A binder for this site on a copper-binding protein from Polynucleobacter has to cover a mixed surface. Methionine, leucine and valine side chains on the strands offer nonpolar packing, while nearby aspartates and exposed backbone groups need polar partners if water is displaced.

Target sequence: MKKFVFGILFLITSLSWAAPDWTKAQIVKVEPERHRIVLKHERIQSIDMDAMTMLFDTAPKLNLKGYKAGDQVRFQVKISDGALEVVALEKAP

Starting binder, an 85-residue miniprotein: DRAEILYRILEIYYRQLKRNGIFSKDSRLEILIERILRRGKQSSKKFNKALAVLNQAALKLAEGEDDEEVAEAIAEQLEQIDKAA

Predicted starting complex, target first:
Amino acid sequence: MKKFVFGILFLITSLSWAAPDWTKAQIVKVEPERHRIVLKHERIQSIDMDAMTMLFDTAPKLNLKGYKAGDQVRFQVKISDGALEVVALEKAP
Amino acid sequence: DRAEILYRILEIYYRQLKRNGIFSKDSRLEILIERILRRGKQSSKKFNKALAVLNQAALKLAEGEDDEEVAEAIAEQLEQIDKAA
């Protein structure tokens, strides 16, 4: 692909994913020292993943101290080289 | 290629679980997991079933269940993944 065409495609791709999905879940377990969380989550639309209880690594900068089992939350995942990680986490009543 | 994308997601997650010490490196369990991953790239339904089985195995091992007991449970579930067509 020509250099100019690649740049245009990159910009179009960036705009297409600018609004990542928030997914509702209930926290089953939090392991802050391991950067790890178990979530009983609803369907994750962005990766076509059905609702399930899943063990996730969390991004190192995400602070888990303030969350506990039973909390209702919403979260975002990111798929990157070598990781499927929770990158955003918020309380969601 | 959709098959490649689905396999990459499953493999990334499995490698992540191994790095976290959830799965042992040299066991019957690893062989069964690899078979589950190959099935999970065949369709979105099989992808979701394979991921659920992988997560169930990971959670059981994290709770201290024996590798062989988990391997037997997974072996029984391989037939159910094929039925998720």

The binder engages through helices 1 and 3. All structures here are computed, and each variant's outcome is read from a prediction, with nothing measured. Every variant is built on and compared with the reference, the best design so far. Mutations are always in the binder, and the residues they contact belong to the target.

We begin with N55A and A62V in helix 3. Binder Asn55 packs against target Met54 and hydrogen-bonds to the Leu55 backbone, while Ala62 has no steady partner. The variant comes out far ahead in the prediction and becomes the reference. Ala55 keeps only the packing, Val62 grazes target Arg36 and Leu55, and binder Leu6 now reaches Asp48 and Met49. A smaller residue at 55 may let the helices settle closer, though either mutation could be responsible.

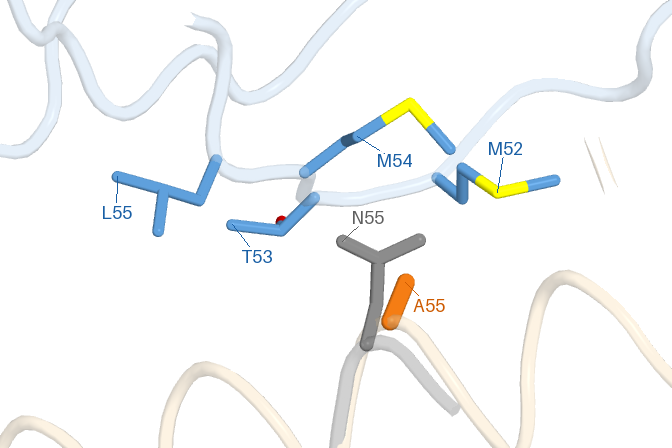
N55A beside target Met54 and Leu55, with the old side chain gray, the new one orange and the target blue. Throughout, dashed lines are the polar contacts of just the one model drawn; some don't hold up in repeat predictions, and the text doesn't count them.

Next come L6A, L51H and L59F. These leucines touch target Asp48 and Met49, the methionines at 49, 52 and 54, and Val38 and Thr53, respectively. The prediction puts the variant far behind. Ala6 loses contact, while His51 and Phe59 still pack. A shortened side chain and a polar ring among methionines are plausible costs.

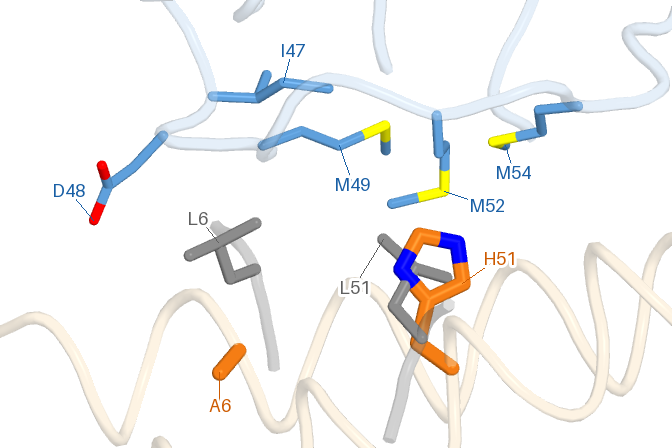
L51H and L6A with target Asp48, Met49, Met52 and Met54.

Y7A, K45R and K60R change residues with no steady target contact. This variant comes out ahead and takes over as the reference. The new side chains make no steady contact either, and although binder Gln16 gains packing on Leu84, the contacts do not really explain the gain.

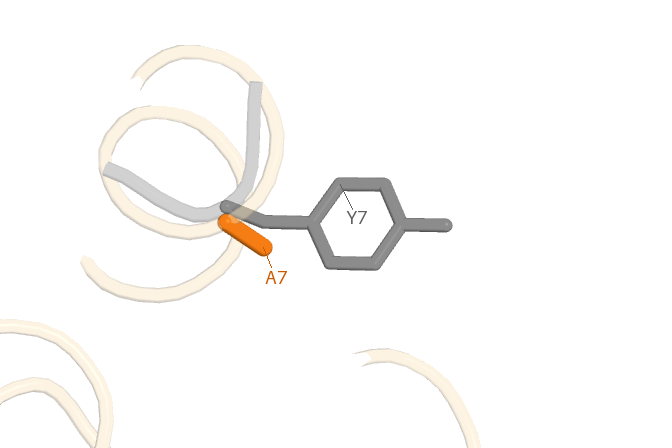
Y7A, with no target residue close enough to draw.

Consider I12Y, Q16M, A55N and L59Q. Binder Ile12 rests on Gly82 and Ala83, Gln16 hydrogen-bonds to Asp57 and the Leu84 backbone, Ala55 touches Met54, and Leu59 covers Val38 and Thr53. The result falls far behind. Tyr12 takes over the hydrogen bonds that Met16 cannot make, but Gln59 loses contact and Asn55 does not regain its backbone bond. Lost nonpolar packing may contribute.

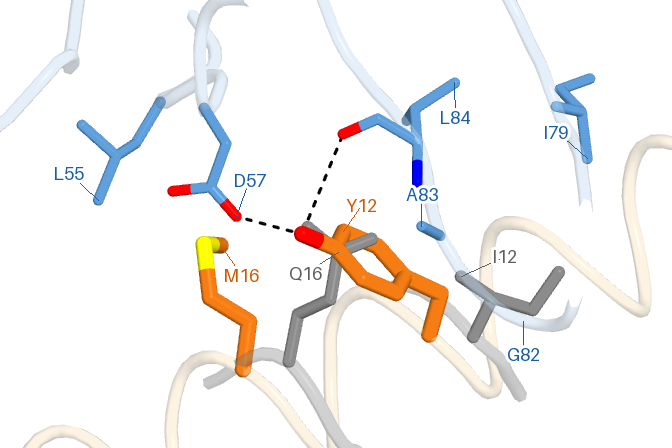
I12Y and Q16M near target Asp57, Gly82, Ala83 and Leu84.

R2I, I12Q, Y13D and A52Y alter residues touching target Asp48, Gly82 and Ala83, Met54, and Met52, respectively; binder Tyr13 also hydrogen-bonds to the Leu55 backbone. The variant lands far behind, with no reliable placement on the target. Trading an aromatic ring for a charge beside Met54 is one likely problem.

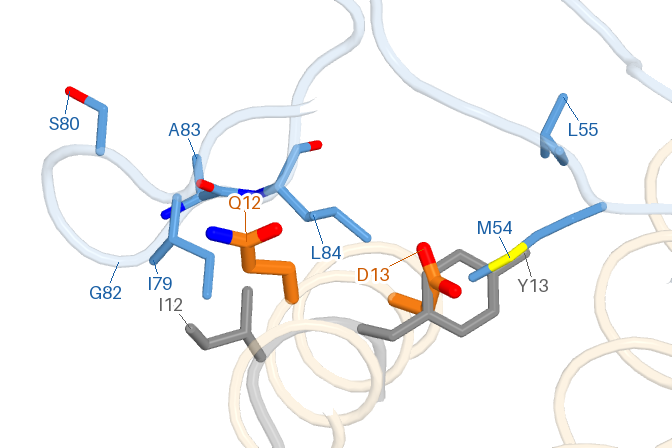
I12Q and Y13D laid onto the earlier pose, near target Met54, Leu55 and Ala83.

With I5L, I9A and N48I, the old isoleucines both touch target Ile47, Ile9 also touches Ile79, and binder Asn48 hydrogen-bonds to the backbone of Asp48 and Asp50. Here the prediction is far behind the reference. Leu5 keeps its contact, but Ala9 only grazes the target and Ile48 cannot make those bonds, suggesting losses of both packing and polar anchoring.

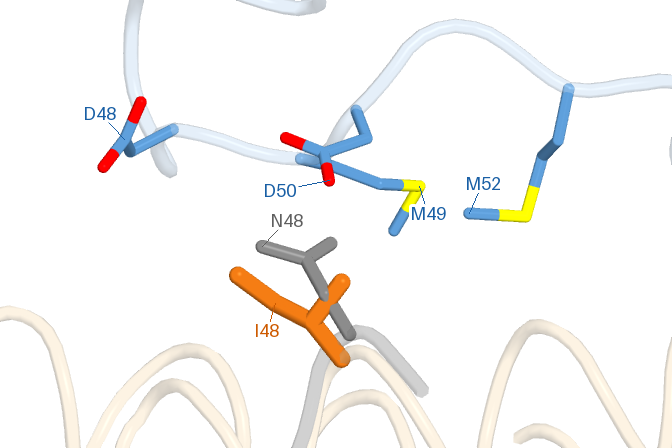
N48I against target Asp48, Met49 and Asp50.

Y13N, Q16Y and L51W replace the tyrosine on target Met54, the glutamine bonded to Asp57 and the leucine among the methionines. They come out far behind. No dependable pose emerges, so the contacts cannot single out a cause.

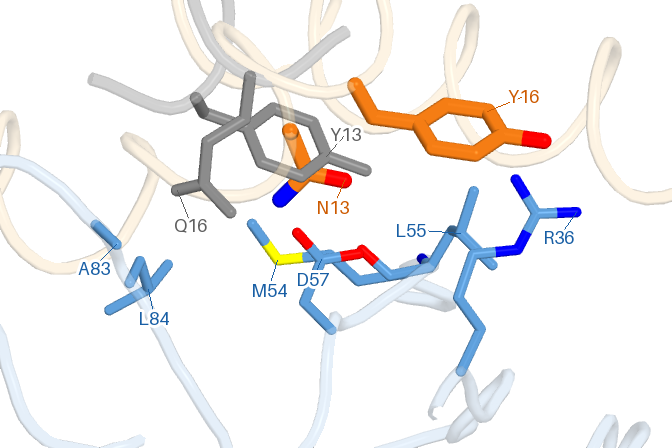
Q16Y and Y13N laid onto the earlier pose, near target Met54, Leu55 and Asp57.

Now take L6H, Y13R and A55Y, where binder Leu6 lies on Asp48 and Met49, and Tyr13 and Ala55 share Met54. This combination trails far behind. His6 hydrogen-bonds to Asp48 but leaves Met49, Arg13 keeps the Leu55 backbone bond but leaves Met54, and Tyr55 spreads over Thr53 to Leu55. Hydrogen bonds apparently do not make up for the altered methionine packing.

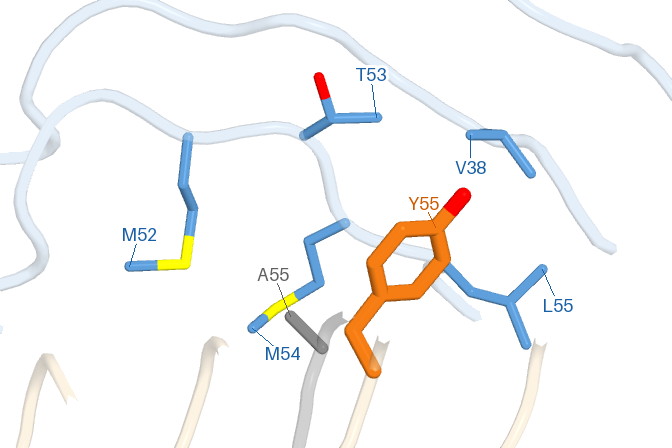
A55Y against target Thr53, Met54 and Leu55.

N20D and L59I change an asparagine that just reaches target Asp57 and the leucine on Val38 and Thr53. The pair comes out level, and the reference stays. Asp20 brings like charges together, while Ile59 adds packing on Met54. The effects may cancel, or both may be small.

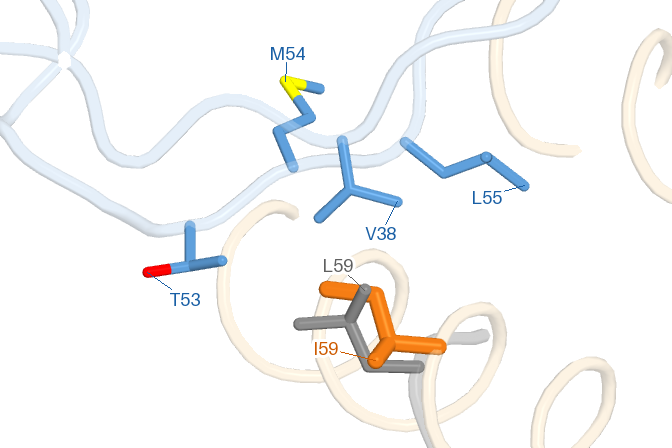
L59I with target Val38, Thr53 and Met54.

I9Y and L59F enlarge the side chains on target Ile47 and Ile79, and on Val38 and Thr53. The prediction is essentially unchanged, and neither is kept. Tyr9 adds Leu84, and Phe59 exchanges Thr53 for Val28. Both sites seem to have room for a ring, which shifts suspicion for the earlier L59F variant toward L6A and L51H.

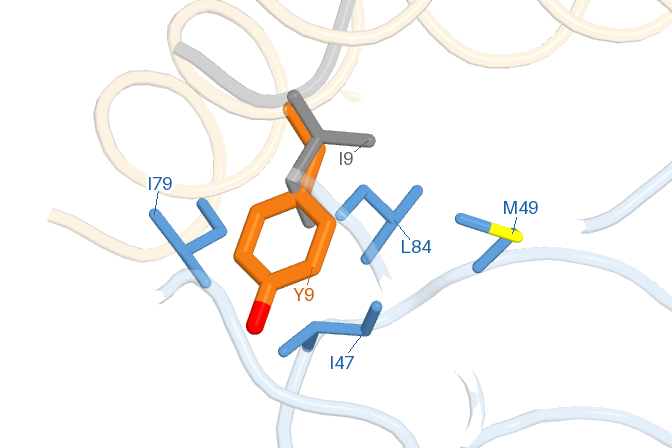
I9Y among target Ile47, Ile79 and Leu84.

In R2E, L6F, Y13D and L59M, the original residues meet target Asp48, the Asp48 and Met49 pair, Met54 and Leu55, and Val38 and Thr53. The variant ends far behind and lacks a trustworthy pose. Glu2 could repel Asp48, and Asp13 again removes the ring.

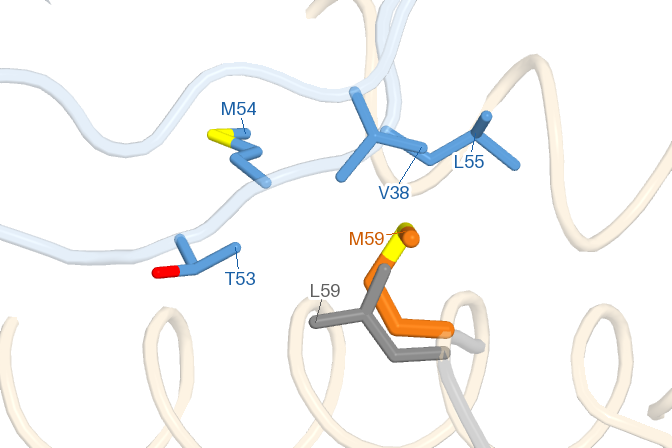
L59M laid onto the earlier pose, near target Val38, Thr53 and Met54.

I5V, I12V, Q16E and L59D act on contacts with target Ile47, Gly82 and Ala83, Asp57 and Leu84, and Val38 and Thr53. Together they come out far behind. The valines still pack, though Val12 loses Ala83, and neither acid holds a steady contact. Glutamate lacks glutamine's hydrogen-bond donor and probably repels Asp57, while aspartate is a poor partner for Val38.

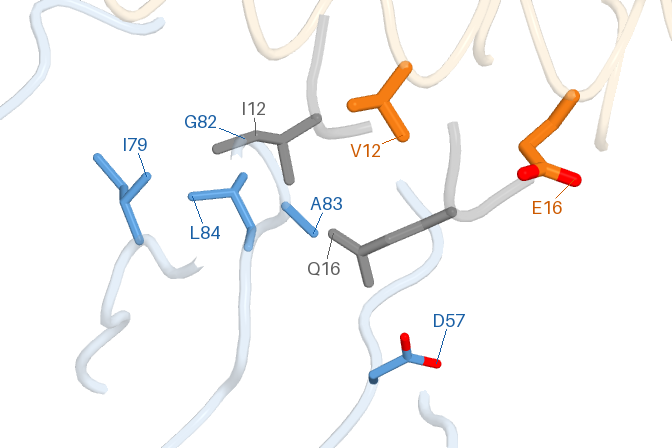
I12V and Q16E near target Asp57, Gly82 and Ala83.

Then come R2A, I5R, L51I and L59I, at residues touching target Asp48, Ile47, the three methionines, and Val38 and Thr53. The prediction places this variant ahead, making it the reference. Arg5 still packs on Ile47 and adds a salt bridge to Asp48. Ala2 and Ile51 retain their partners, and Ile59 adds Met54. The salt bridge is a plausible contributor, though no variant tests it alone.

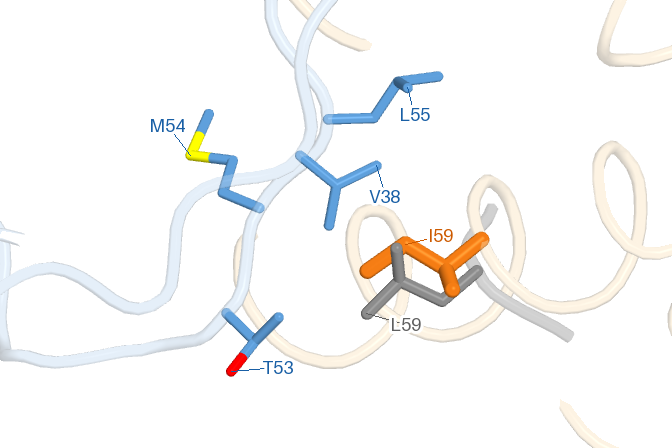
L59I beside target Val38, Thr53 and Met54.

Y13N and V62A shrink the tyrosine on target Met54 and Leu55 and a valine brushing Lys29, Arg36 and Leu55. The variant drops far behind. Asn13 hardly reaches Met54 and loses the backbone bond, Ala62 grazes only Leu55, and the binder's links from Arg5 to Asp48 and Gln16 to Asp57 break. The tyrosine may help position the whole helix.

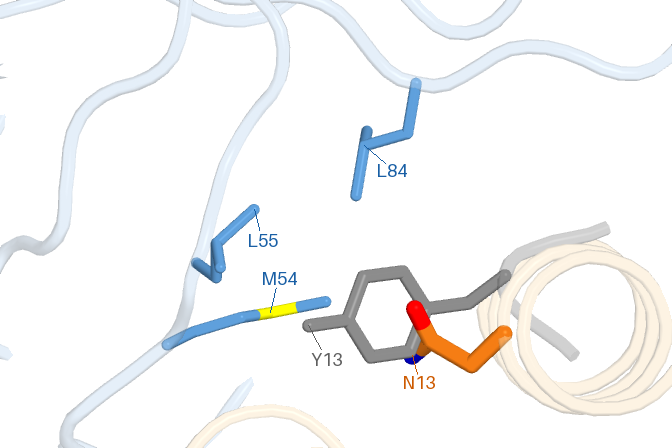
Y13N with target Met54, Leu55 and Leu84.

R8N, Q16E and L17P replace light contacts with target Ile79 and Leu55, and the glutamine between them that bonds to Asp57. Far behind in the prediction, this variant has no convincing pose. Proline likely disrupts helix 1, and Glu16 again puts an acid near Asp57.

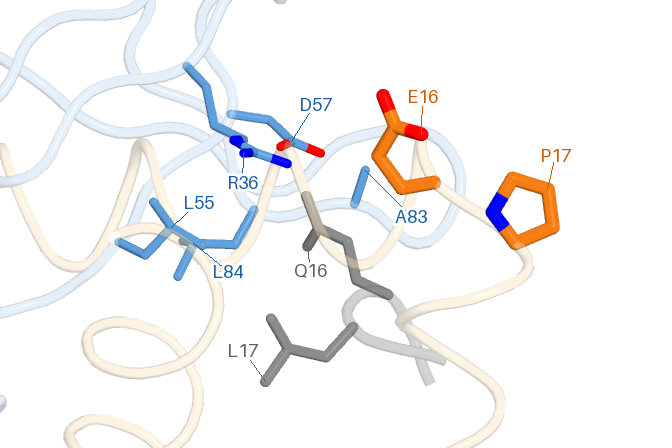
Q16E and L17P laid onto the earlier pose, near target Leu55 and Asp57.

For R8T, N20L, I22V and N48D, binder Arg8 skims Ile79, Asn20 bonds to Asp57, Ile22 skims Arg36 and Leu55, and Asn48 bonds to Asp48 and Asp50. The outcome is far behind. Thr8 and Val22 lose contact, Leu20 only brushes Arg36, and binder Asp48 sits near target Asp50, probably trading hydrogen bonds for repulsion.

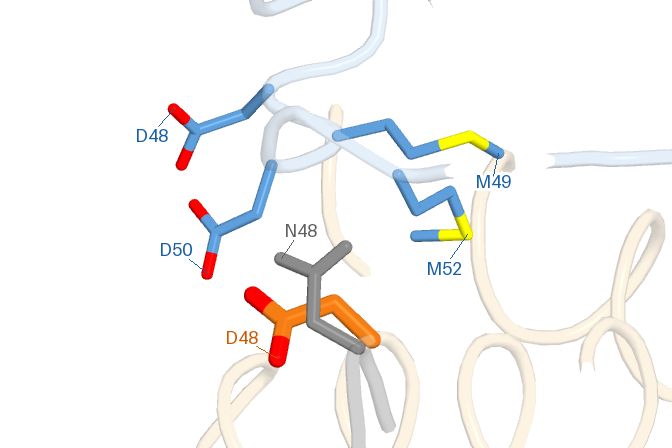
N48D near target Asp48 and Asp50.

I12F, L17G and R19T affect packing on target Gly82 and Ala83, a light touch on Leu55, and a hydrogen bond to the Gly82 backbone. These leave the design far behind. The pose shifts, none of the new residues holds contact, and helix 1 releases target Asp48. Glycine may weaken the helix, or phenylalanine may fit poorly.

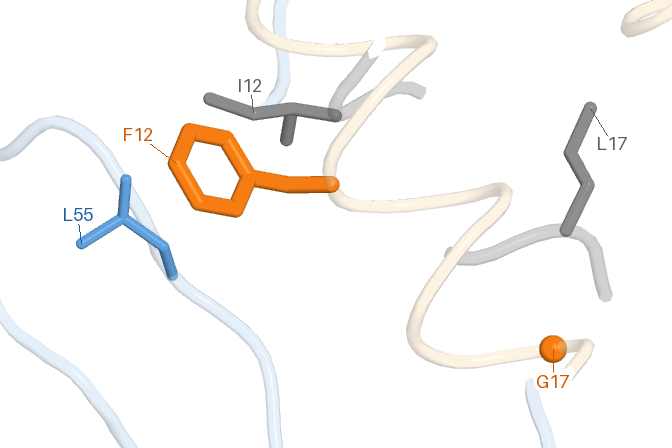
I12F and L17G near target Leu55, with the old binder laid onto the new pose.

R19Q and N48Y replace the hydrogen-bond partners of target Gly82 and of Asp48 and Asp50. The prediction ranks the pair far behind. Gln19 has no steady contact and Tyr48 merely packs on Asp50, suggesting that bulk cannot replace these bonds.

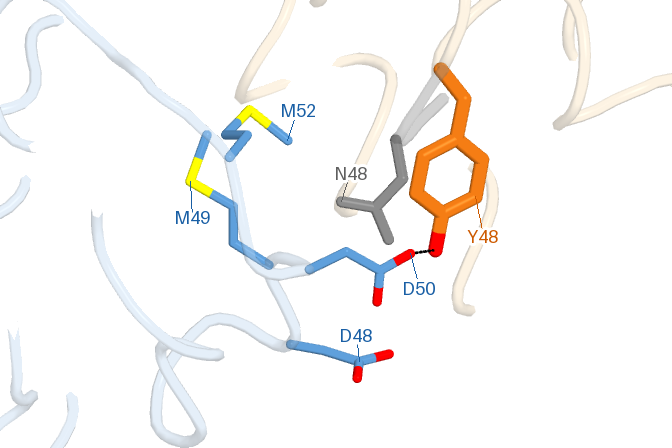
N48Y against target Asp48, Met49 and Asp50.

The best design carries R2A, I5R, Y7A, K45R, L51I, N55A, L59I, K60R and A62V. It comes out far ahead of the start, with a confidently predicted interface.

Final binder: DAAERLARILEIYYRQLKRNGIFSKDSRLEILIERILRRGKQSSRKFNKAIAVLAQAAIRLVEGEDDEEVAEAIAEQLEQIDKAA

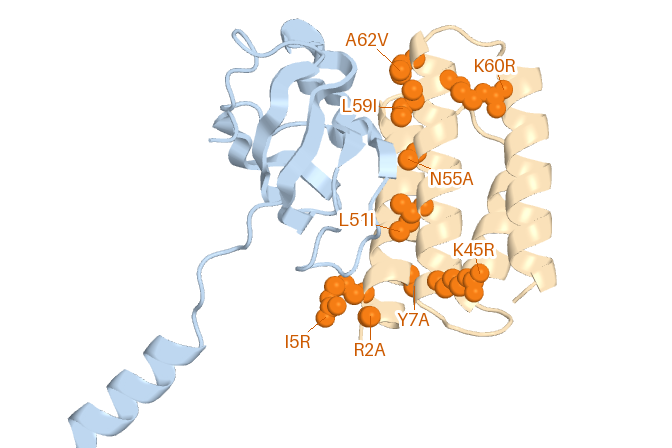
The final complex, target pale blue and binder pale orange, with side chains changed from the start as orange spheres.

What does this target want? The predictions favor nonpolar cover for its methionines and neighboring strands: binder Leu6 on Met49, Ile51 or leucine among the methionines, Tyr13 and a small Ala55 on Met54, and a sizeable hydrophobe at 59 over Val38. Positions 9 and 12 extend that cover to target Ile47, Ile79 and Ala83. Around it, they favor hydrogen-bond donors and positive charge: binder Gln16 at Asp57, Asn48 along the Asp48 to Asp50 loop, Arg19 at Gly82 and Arg5 at Asp48.

Every variant replacing binder Tyr13, Gln16 or Asn48 falls far behind, though always alongside other mutations. With that caution, the predictions favor keeping those residues and avoiding acids at 13, 16 and 48, polar side chains at 59, and proline or glycine within helix 1.